# Side-chain replacements in an antibody Fv against a DUF1771 protein

The target is a bacterial DUF1771 domain-containing protein: MNQDTIHQLHREAARQHELAAHSHRTASEHNEKGDNPAGNWHMQRAQEFSDRAYELAKEAHNKSGQIESL

The starting Fv, numbered sequentially along its heavy (H:) and light (L:) chains, is: VH: QVQLVQSGAEVKKPGSSVKVSCKASGYTFTRRFIHWVRQAPGQGLEWMGEIVLNNGDTYYNQRFKGRVTITADESTSTAYMELSSLRSEDTAVYYCARPGFYLTTPMAIWGQGTLVTVSS VL: DIVMTQTPLSLSVTPGQPASISCRSSQSLPEIAGIYFLHWYLQKPGQSPQLLIYEASNRASGVPDRFSGSGSGTDFTLKISRVEAEDVGVYYCMQDYTPHPTFGQGTKLEIK

Backbone model:
Amino acid sequence: MNQDTIHQLHREAARQHELAAHSHRTASEHNEKGDNPAGNWHMQRAQEFSDRAYELAKEAHNKSGQIESL
Amino acid sequence: QVQLVQSGAEVKKPGSSVKVSCKASGYTFTRRFIHWVRQAPGQGLEWMGEIVLNNGDTYYNQRFKGRVTITADESTSTAYMELSSLRSEDTAVYYCARPGFYLTTPMAIWGQGTLVTVSS
Amino acid sequence: DIVMTQTPLSLSVTPGQPASISCRSSQSLPEIAGIYFLHWYLQKPGQSPQLLIYEASNRASGVPDRFSGSGSGTDFTLKISRVEAEDVGVYYCMQDYTPHPTFGQGTKLEIK
Repeated sequence: MNQDTIHQLHREAARQHELAAHSHRTASEHNEKGDNPAGNWHMQRAQEFSDRAYELAKEAHNKSGQIESL
Repeated sequence: QVQLVQSGAEVKKPGSSVKVSCKASGYTFTRRFIHWVRQAPGQGLEWMGEIVLNNGDTYYNQRFKGRVTITADESTSTAYMELSSLRSEDTAVYYCARPGFYLTTPMAIWGQGTLVTVSS
Repeated sequence: DIVMTQTPLSLSVTPGQPASISCRSSQSLPEIAGIYFLHWYLQKPGQSPQLLIYEASNRASGVPDRFSGSGSGTDFTLKISRVEAEDVGVYYCMQDYTPHPTFGQGTKLEIK
């Protein structure tokens, strides 16, 4: 159960990083076309996904420490 | 537990402005978007705009260009939506909403709504 | 803006029978990291909207498994395998891929 939760947190963190990378690429494409409002939209999404990935990884680390301390 | 609590109902005259508040409780507010959505009586949902609370960045639906201003007070965990030059067709329930922590949807948690009535 | 078109706009369903709601986007929504930025909400009478399905096919916490979502590209579907009285309300699809969120017009579900 705790191992499954840690696994799920890492899988979701990886997914969030992939979303962030895609959002940055999409922002770049819009900026190249001169559509900076759309570029800013995707940049804000990339920041949100990166923040989520960081928090998920931190939670996975905390849960791993709890298992070892027992 | 995360909650969004909005200010109370308002009655306004055409040509005036309204400012609706949305206070977040629970987890840290400053790392999250707050969205504003309205619903006219018997009608669907219409996204108005958003704010990124940690840097104040906003993005508005073009339909409301020049009339909507979204702000936040990070110290009180409160977002505000101000709609100016009110018309009778602005009569609606105004909702705030935010993303969930583990979800990619921007509107997982919703406030209770604020009825704004614009009448002569 | 991406226009989201729901069909039907109204449904009347006998309890225990299935229901299906379609949502079509004016532009193809890409699959990114295994997900679509397409979500479903239910607004019960007198309530705020509540999240039902996120990323086209994932049920939100506490949502019964009789609700399911599917689709790709421009065509997405919400299904209710057995409609219950508590399912009454207006169903909305919403995309948040680009340039900002847009909702479908809503589908009102009634019993009978």

Every structure and effect on binding described here comes from computation, not from experiment.

## H:Phe33→Glu and L:Ile35→Gln

What happens when hydrophobic residues in CDR-H1 and CDR-L1 turn polar?

Predicted binding is reduced, and the starting design stays. H:Phe33 originally rests against target Gln44, Arg45 and Glu48, and L:Ile35 against target Leu19. The variant cannot be placed reliably, so lost packing and repulsion from Glu48 are only possible explanations.

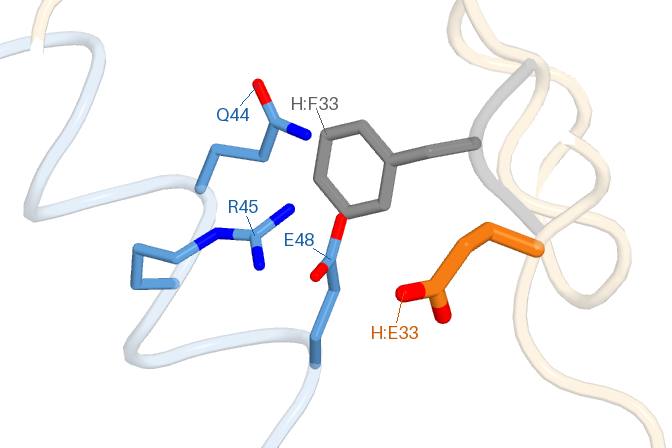
H:Phe33→Glu, with the old side chain gray, the new one orange, and target Gln44, Arg45 and Glu48 blue. In every panel, a dashed line is a polar contact in that particular model; the text counts only contacts that most of the models share.

## L:Phe37→Ile and L:Thr98→Glu

How does a smaller CDR-L1 residue fare alongside an acid in CDR-L3?

Predicted binding is improved, and both replacements carry forward. L:Thr98 only grazes target Trp41, whereas the longer glutamate hydrogen-bonds to target His42. Neighboring L:Tyr97 gains hydrogen bonds to target His22 and Thr26. These gains plausibly outweigh losing L:Phe37's packing against target Leu19 and Phe49.

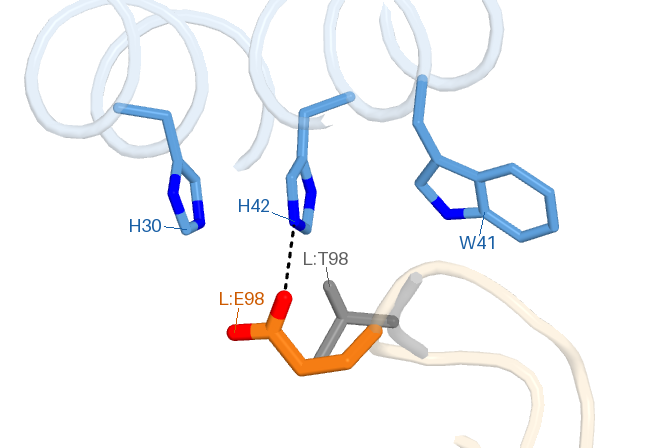
L:Thr98→Glu with target His30, Trp41 and His42.

## H:Glu50→Phe and H:Phe101→Glu

What if CDR-H2 and CDR-H3 trade an acid and a ring?

The variant is expected to be a weaker binder. H:Phe50 lies against target Trp41 and Gln44 but cannot reproduce the glutamate's salt bridge to target Arg45, and nearby packing loosens. H:101 makes little contact either way, so the lost bridge is the likelier cause.

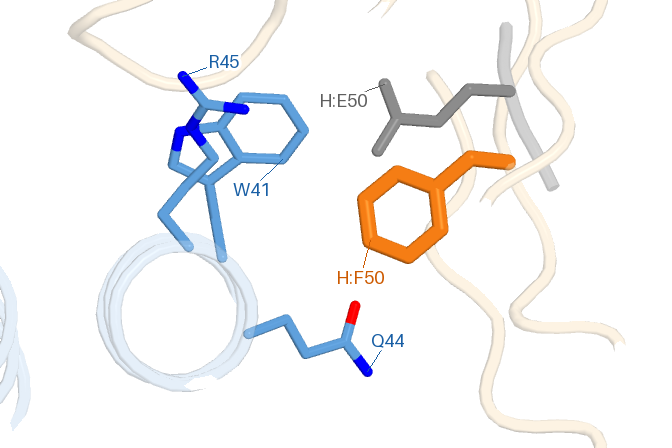
H:Glu50→Phe with target Trp41, Gln44 and Arg45.

## H:Arg32→Gln and L:Pro99→Glu

What follows when CDR-H1 loses a positive charge and CDR-L3 gains a negative one?

Predicted binding is greatly reduced. H:32 loses its faint contact with target Glu48, while L:99 exchanges packing against target Ala38 and Trp41 for a backbone hydrogen bond to Trp41. L:Glu55 also ends up near target Glu12, suggesting repulsion. Either replacement could be responsible.

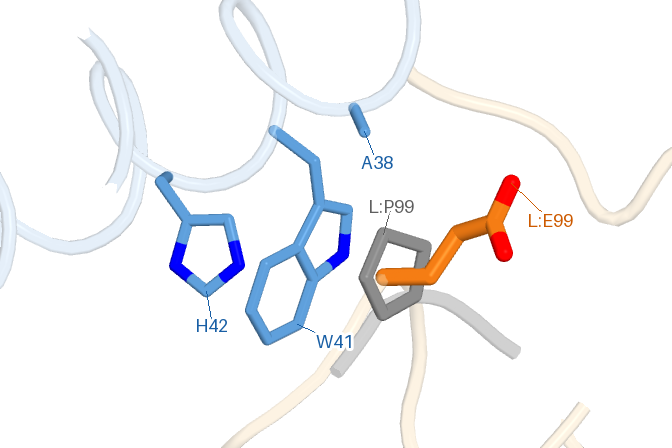
L:Pro99→Glu with target Ala38, Trp41 and His42.

## H:Val52→Ile and L:Tyr97→Leu

How do aliphatic replacements in CDR-H2 and CDR-L3 compare with the best design so far?

A much weaker binder is expected. Beforehand, H:Val52 touches target Gln44, and L:Tyr97 hydrogen-bonds to target His22 and Thr26. The variant has no dependable modelled arrangement, so contacts cannot explain the drop.

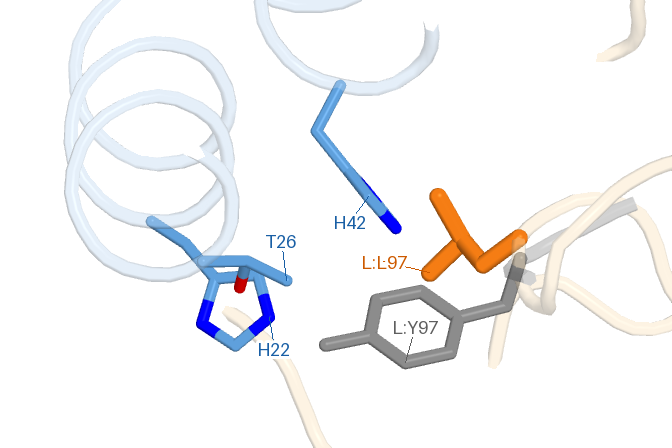
L:Tyr97→Leu with target His22, Thr26 and His42.

## L:Tyr97→Trp and L:Pro99→Leu

What does extra bulk in CDR-L3 do?

Predicted binding is essentially unchanged, and neither replacement is kept. Tryptophan gives up tyrosine's hydrogen bonds but lies against target His22, Thr26 and His42, adding a backbone hydrogen bond to Trp41. Leucine retains proline's contact with target Trp41 and swaps Ala38 for Pro37. Gains and losses appear to balance.

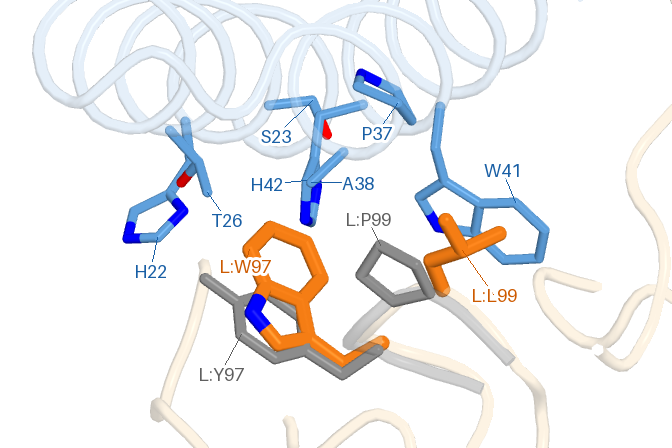
L:Tyr97→Trp and L:Pro99→Leu with target His22, Thr26, Pro37, Ala38, Trp41 and His42.

## L:Tyr97→Val and L:Pro101→Ile

And if CDR-L3 takes branched hydrophobic residues?

Predicted binding is improved, making this the best design so far. Valine loses tyrosine's hydrogen bonds and merely brushes target Trp41 and His42, while isoleucine meets Trp41 as proline does. Elsewhere, H:Tyr102 gains packing against target Glu12, and H:Leu103 against target Arg45 and Glu48. The benefit may therefore be indirect, through the seating of CDR-H3.

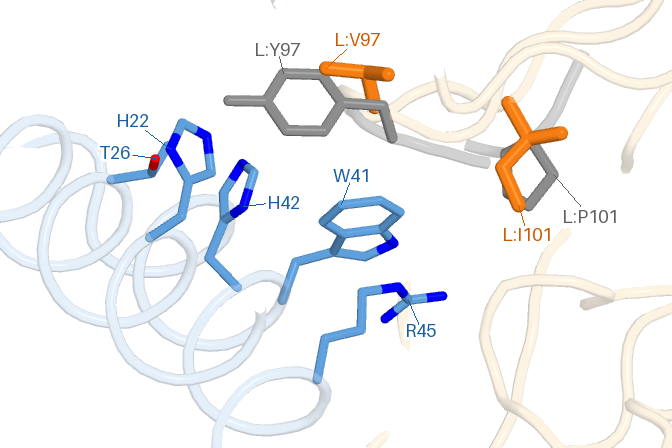
L:Tyr97→Val and L:Pro101→Ile with target His22, Thr26, Trp41, His42 and Arg45.

## L:Ile37→Phe and L:Asn58→Lys

What comes of returning phenylalanine to CDR-L1 while placing lysine in CDR-L2?

A stronger binder is expected, and both replacements join the best design so far. Isoleucine hardly reaches target Leu19, whereas the ring meets both Leu19 and Phe49. Lysine replaces an asparagine without stable contacts and sits near target Arg15, a normally unfavorable pairing. The packing looks helpful, but its effect is not isolated.

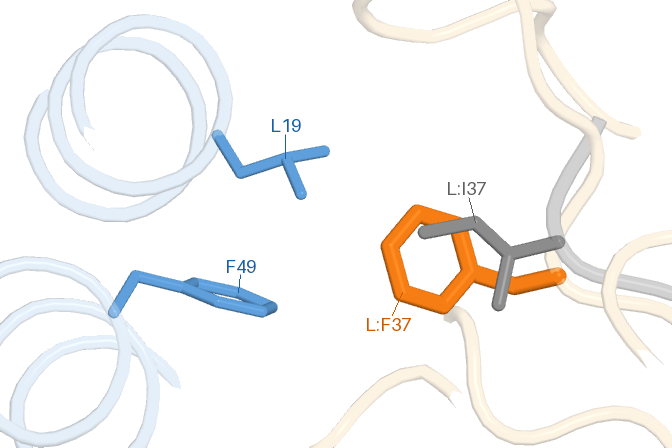
L:Ile37→Phe with target Leu19 and Phe49.

## H:Phe33→Asp and L:Glu98→Arg

How does an acid in CDR-H1 combine with a charge reversal in CDR-L3?

Predicted binding is sharply reduced. The replacements remove the ring covering target Gln44, Arg45 and Glu48, and the carboxylate hydrogen-bonding to target His30 and His42. Either loss could matter, although the variant's placement is too uncertain to show new contacts.

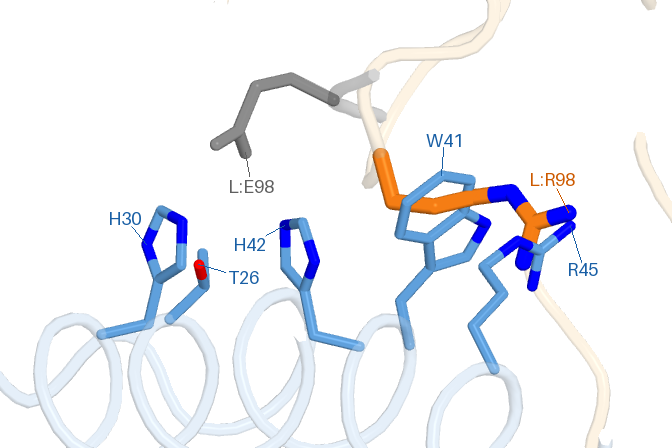
L:Glu98→Arg laid onto the earlier design's pose, with target His30, Trp41, His42 and Arg45.

## H:Phe101→Asp and H:Leu103→Ser

What is the effect of small polar residues in CDR-H3?

This variant is expected to be a weaker binder. Aspartate barely reaches target Arg52, which phenylalanine holds through packing and a backbone hydrogen bond. H:Ser103 makes its own backbone bond there but loses leucine's contacts with target Arg45, Glu48 and Phe49. This loop probably needs more nonpolar surface.

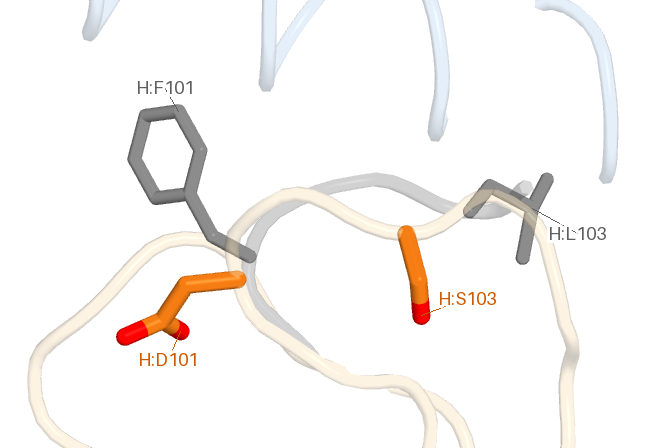
H:Leu103→Ser and H:Phe101→Asp, with the old binder laid onto the new pose.

## L:Ala33→Gln and L:Glu98→Ile

What if CDR-L1 gains an amide while CDR-L3 loses an acid?

Predicted binding is greatly reduced. Glutamine keeps alanine's contact with target Leu19 and adds Glu18. Isoleucine only skims target Trp41, and its side chain cannot hydrogen-bond to His30 and His42 as glutamate does. That loss seems the likelier cause.

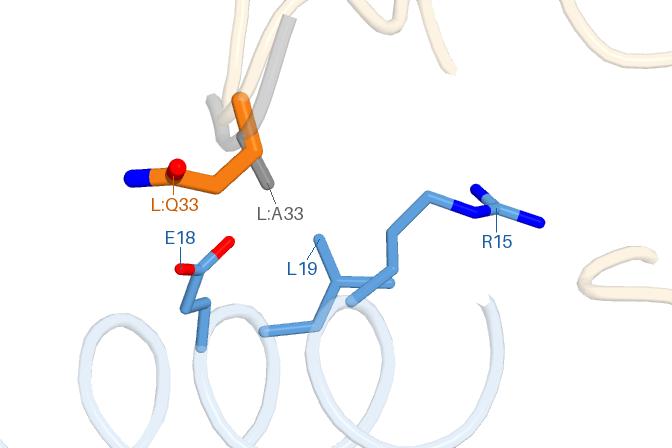
L:Ala33→Gln with target Arg15, Glu18 and Leu19.

## H:His35→Glu and L:Ile32→Thr

How do glutamate in CDR-H1 and threonine in CDR-L1 fare together?

Predicted binding is reduced. H:35 goes from slight contact with target Arg45 to a salt bridge, and threonine hydrogen-bonds to target His22 while losing isoleucine's packing against Leu19. New polar bonds may not repay lost packing and the cost of stripping water from polar groups.

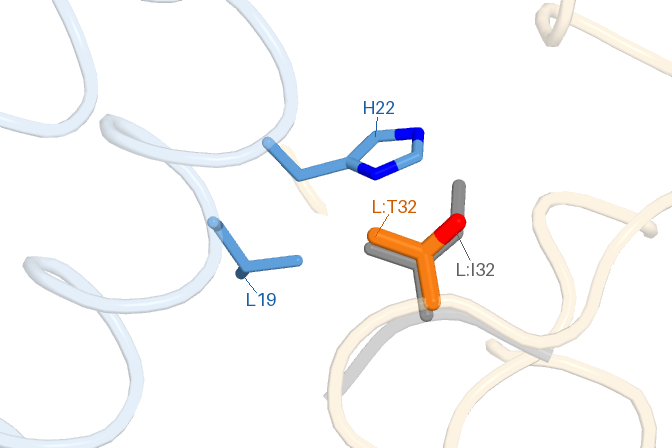
L:Ile32→Thr with target Leu19 and His22.

## H:Tyr59→Arg and L:Ile35→Leu

What does arginine in CDR-H2 do alongside leucine in CDR-L1?

The result is expected to be a far weaker binder. Tyrosine lies against target Asn40, Trp41 and Gln44 and hydrogen-bonds to Asn40's backbone, whereas arginine bonds to the backbone of target Pro37 instead. Leucine preserves contact with target Leu19 and adds Arg15, so suspicion falls mainly on losing the tyrosine.

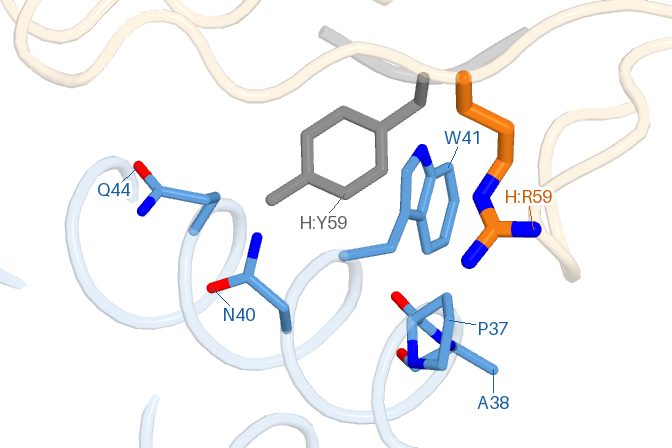
H:Tyr59→Arg with target Pro37, Asn40, Trp41 and Gln44.

## L:Ile35→Thr and L:Phe37→Gly

What happens when CDR-L1 side chains shrink?

Predicted binding is about unchanged, and the best design so far stays. Both positions lose their packing against target Leu19, and glycine also leaves Phe49, while L:Ala33 picks up target Glu18. The lost packing seems dispensable, which cautions against crediting L:Phe37 alone for the earlier gain.

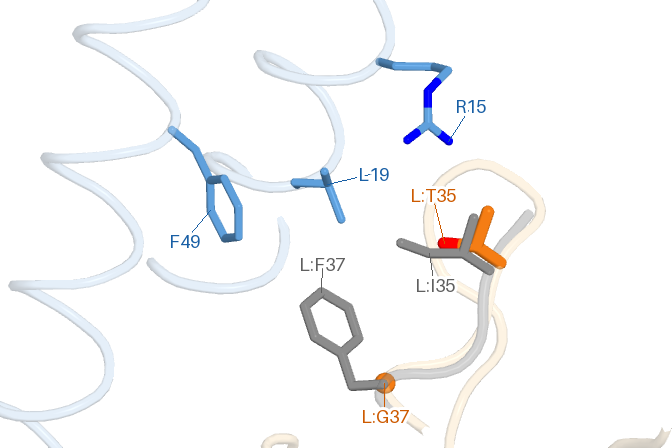
L:Phe37→Gly and L:Ile35→Thr with target Arg15, Leu19 and Phe49.

## L:Lys58→Asp and L:Asp96→Trp

How does a CDR-L2 charge reversal combine with a large ring in CDR-L3?

Predicted binding is reduced. Aspartate removes the like-charge pairing with target Arg15, and tryptophan turns marginal contact into packing against target Trp41 and Arg45. However, H:Asp57 and H:Tyr59 lose hydrogen bonds to target Gln44 and Asn40 respectively, so the added bulk may displace CDR-H2.

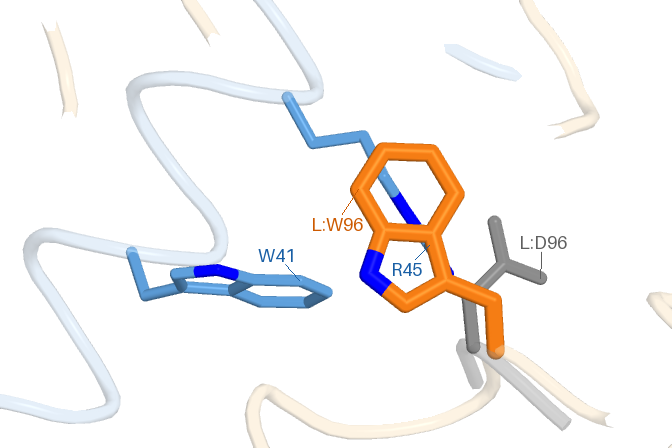
L:Asp96→Trp with target Trp41 and Arg45.

## L:Val97→Asp and L:Pro99→Tyr

What do an acid and an aromatic residue bring to CDR-L3?

This step leaves predicted binding roughly unchanged and is not carried forward. Aspartate, like valine, scarcely touches the target. Tyrosine keeps proline's contacts with target Ala38 and Trp41 and adds Pro37, and that preserved packing may explain the tolerance.

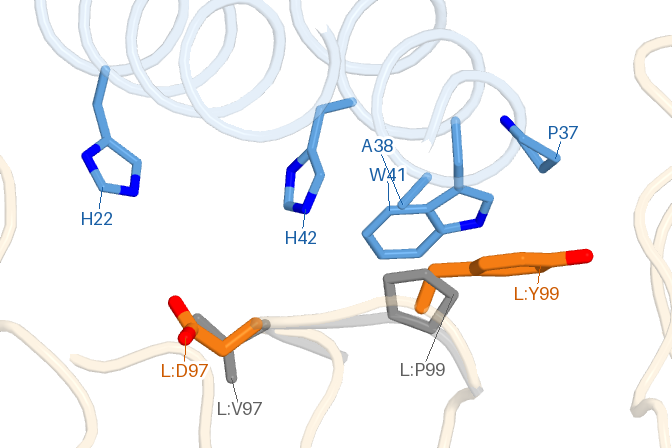
L:Pro99→Tyr and L:Val97→Asp with target His22, Pro37, Ala38, Trp41 and His42.

## H:Tyr59→Val and L:Phe37→Leu

What if rings in CDR-H2 and CDR-L1 become aliphatic side chains?

A weaker binder is expected. Valine retains target Trp41 but loses Asn40 and Gln44, and leucine gives up target Leu19 and Phe49. Since even glycine is tolerated at L:37 in an earlier step, losing H:Tyr59 probably matters more.

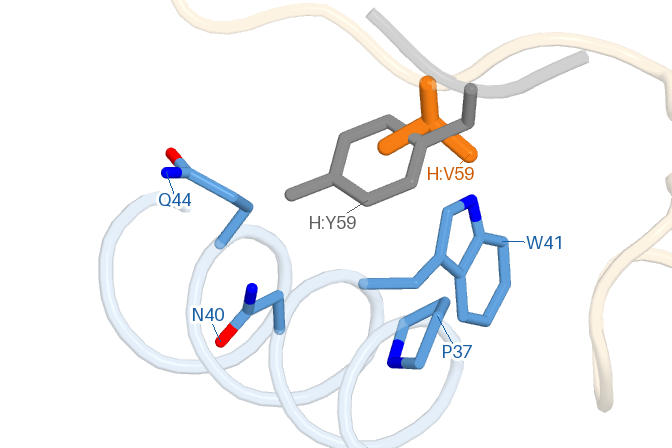
H:Tyr59→Val with target Pro37, Asn40, Trp41 and Gln44.

## The resulting design and what the predictions favor

The best design of the series carries L:Asn58→Lys, L:Tyr97→Val, L:Thr98→Glu and L:Pro101→Ile. Its interface is modelled with confidence, and it is expected to be a much stronger binder than the start.

Its sequence is: VH: QVQLVQSGAEVKKPGSSVKVSCKASGYTFTRRFIHWVRQAPGQGLEWMGEIVLNNGDTYYNQRFKGRVTITADESTSTAYMELSSLRSEDTAVYYCARPGFYLTTPMAIWGQGTLVTVSS VL: DIVMTQTPLSLSVTPGQPASISCRSSQSLPEIAGIYFLHWYLQKPGQSPQLLIYEASKRASGVPDRFSGSGSGTDFTLKISRVEAEDVGVYYCMQDVEPHITFGQGTKLEIK

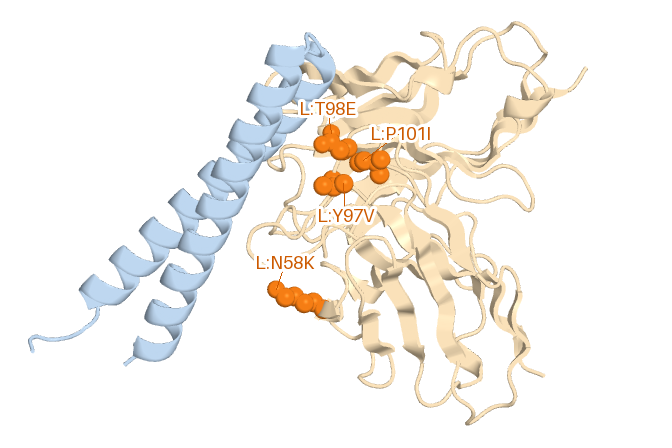
The whole complex, with the target pale blue, the binder pale orange and side chains differing from the start as orange spheres.

Because replacements come in pairs, preferences at single positions are inferences. Along the target's helical stretch from Asn40 to Arg52, the predictions favor aromatic residues at H:33 and H:59 and large hydrophobic ones at H:101 and H:103. They also favor glutamate at H:50, facing target Arg45, and at L:98, facing target His30 and His42. H:Arg32, which forms salt bridges with target Glu48 and Asp51 in this design, appears worth keeping.

Target Trp41 suits isoleucine at L:101 and proline, leucine or tyrosine at L:99. Near target Leu19, isoleucine appears preferable to threonine at L:32, while L:35 and L:37 can shrink. L:97 accepts varied side chains, though the pair containing leucine there fares badly.

The predictions discourage charged residues at H:33 and H:59, glutamate at L:99, loss of the acids at H:50 and L:98, and new contacts that come at the expense of those made by CDR-H2.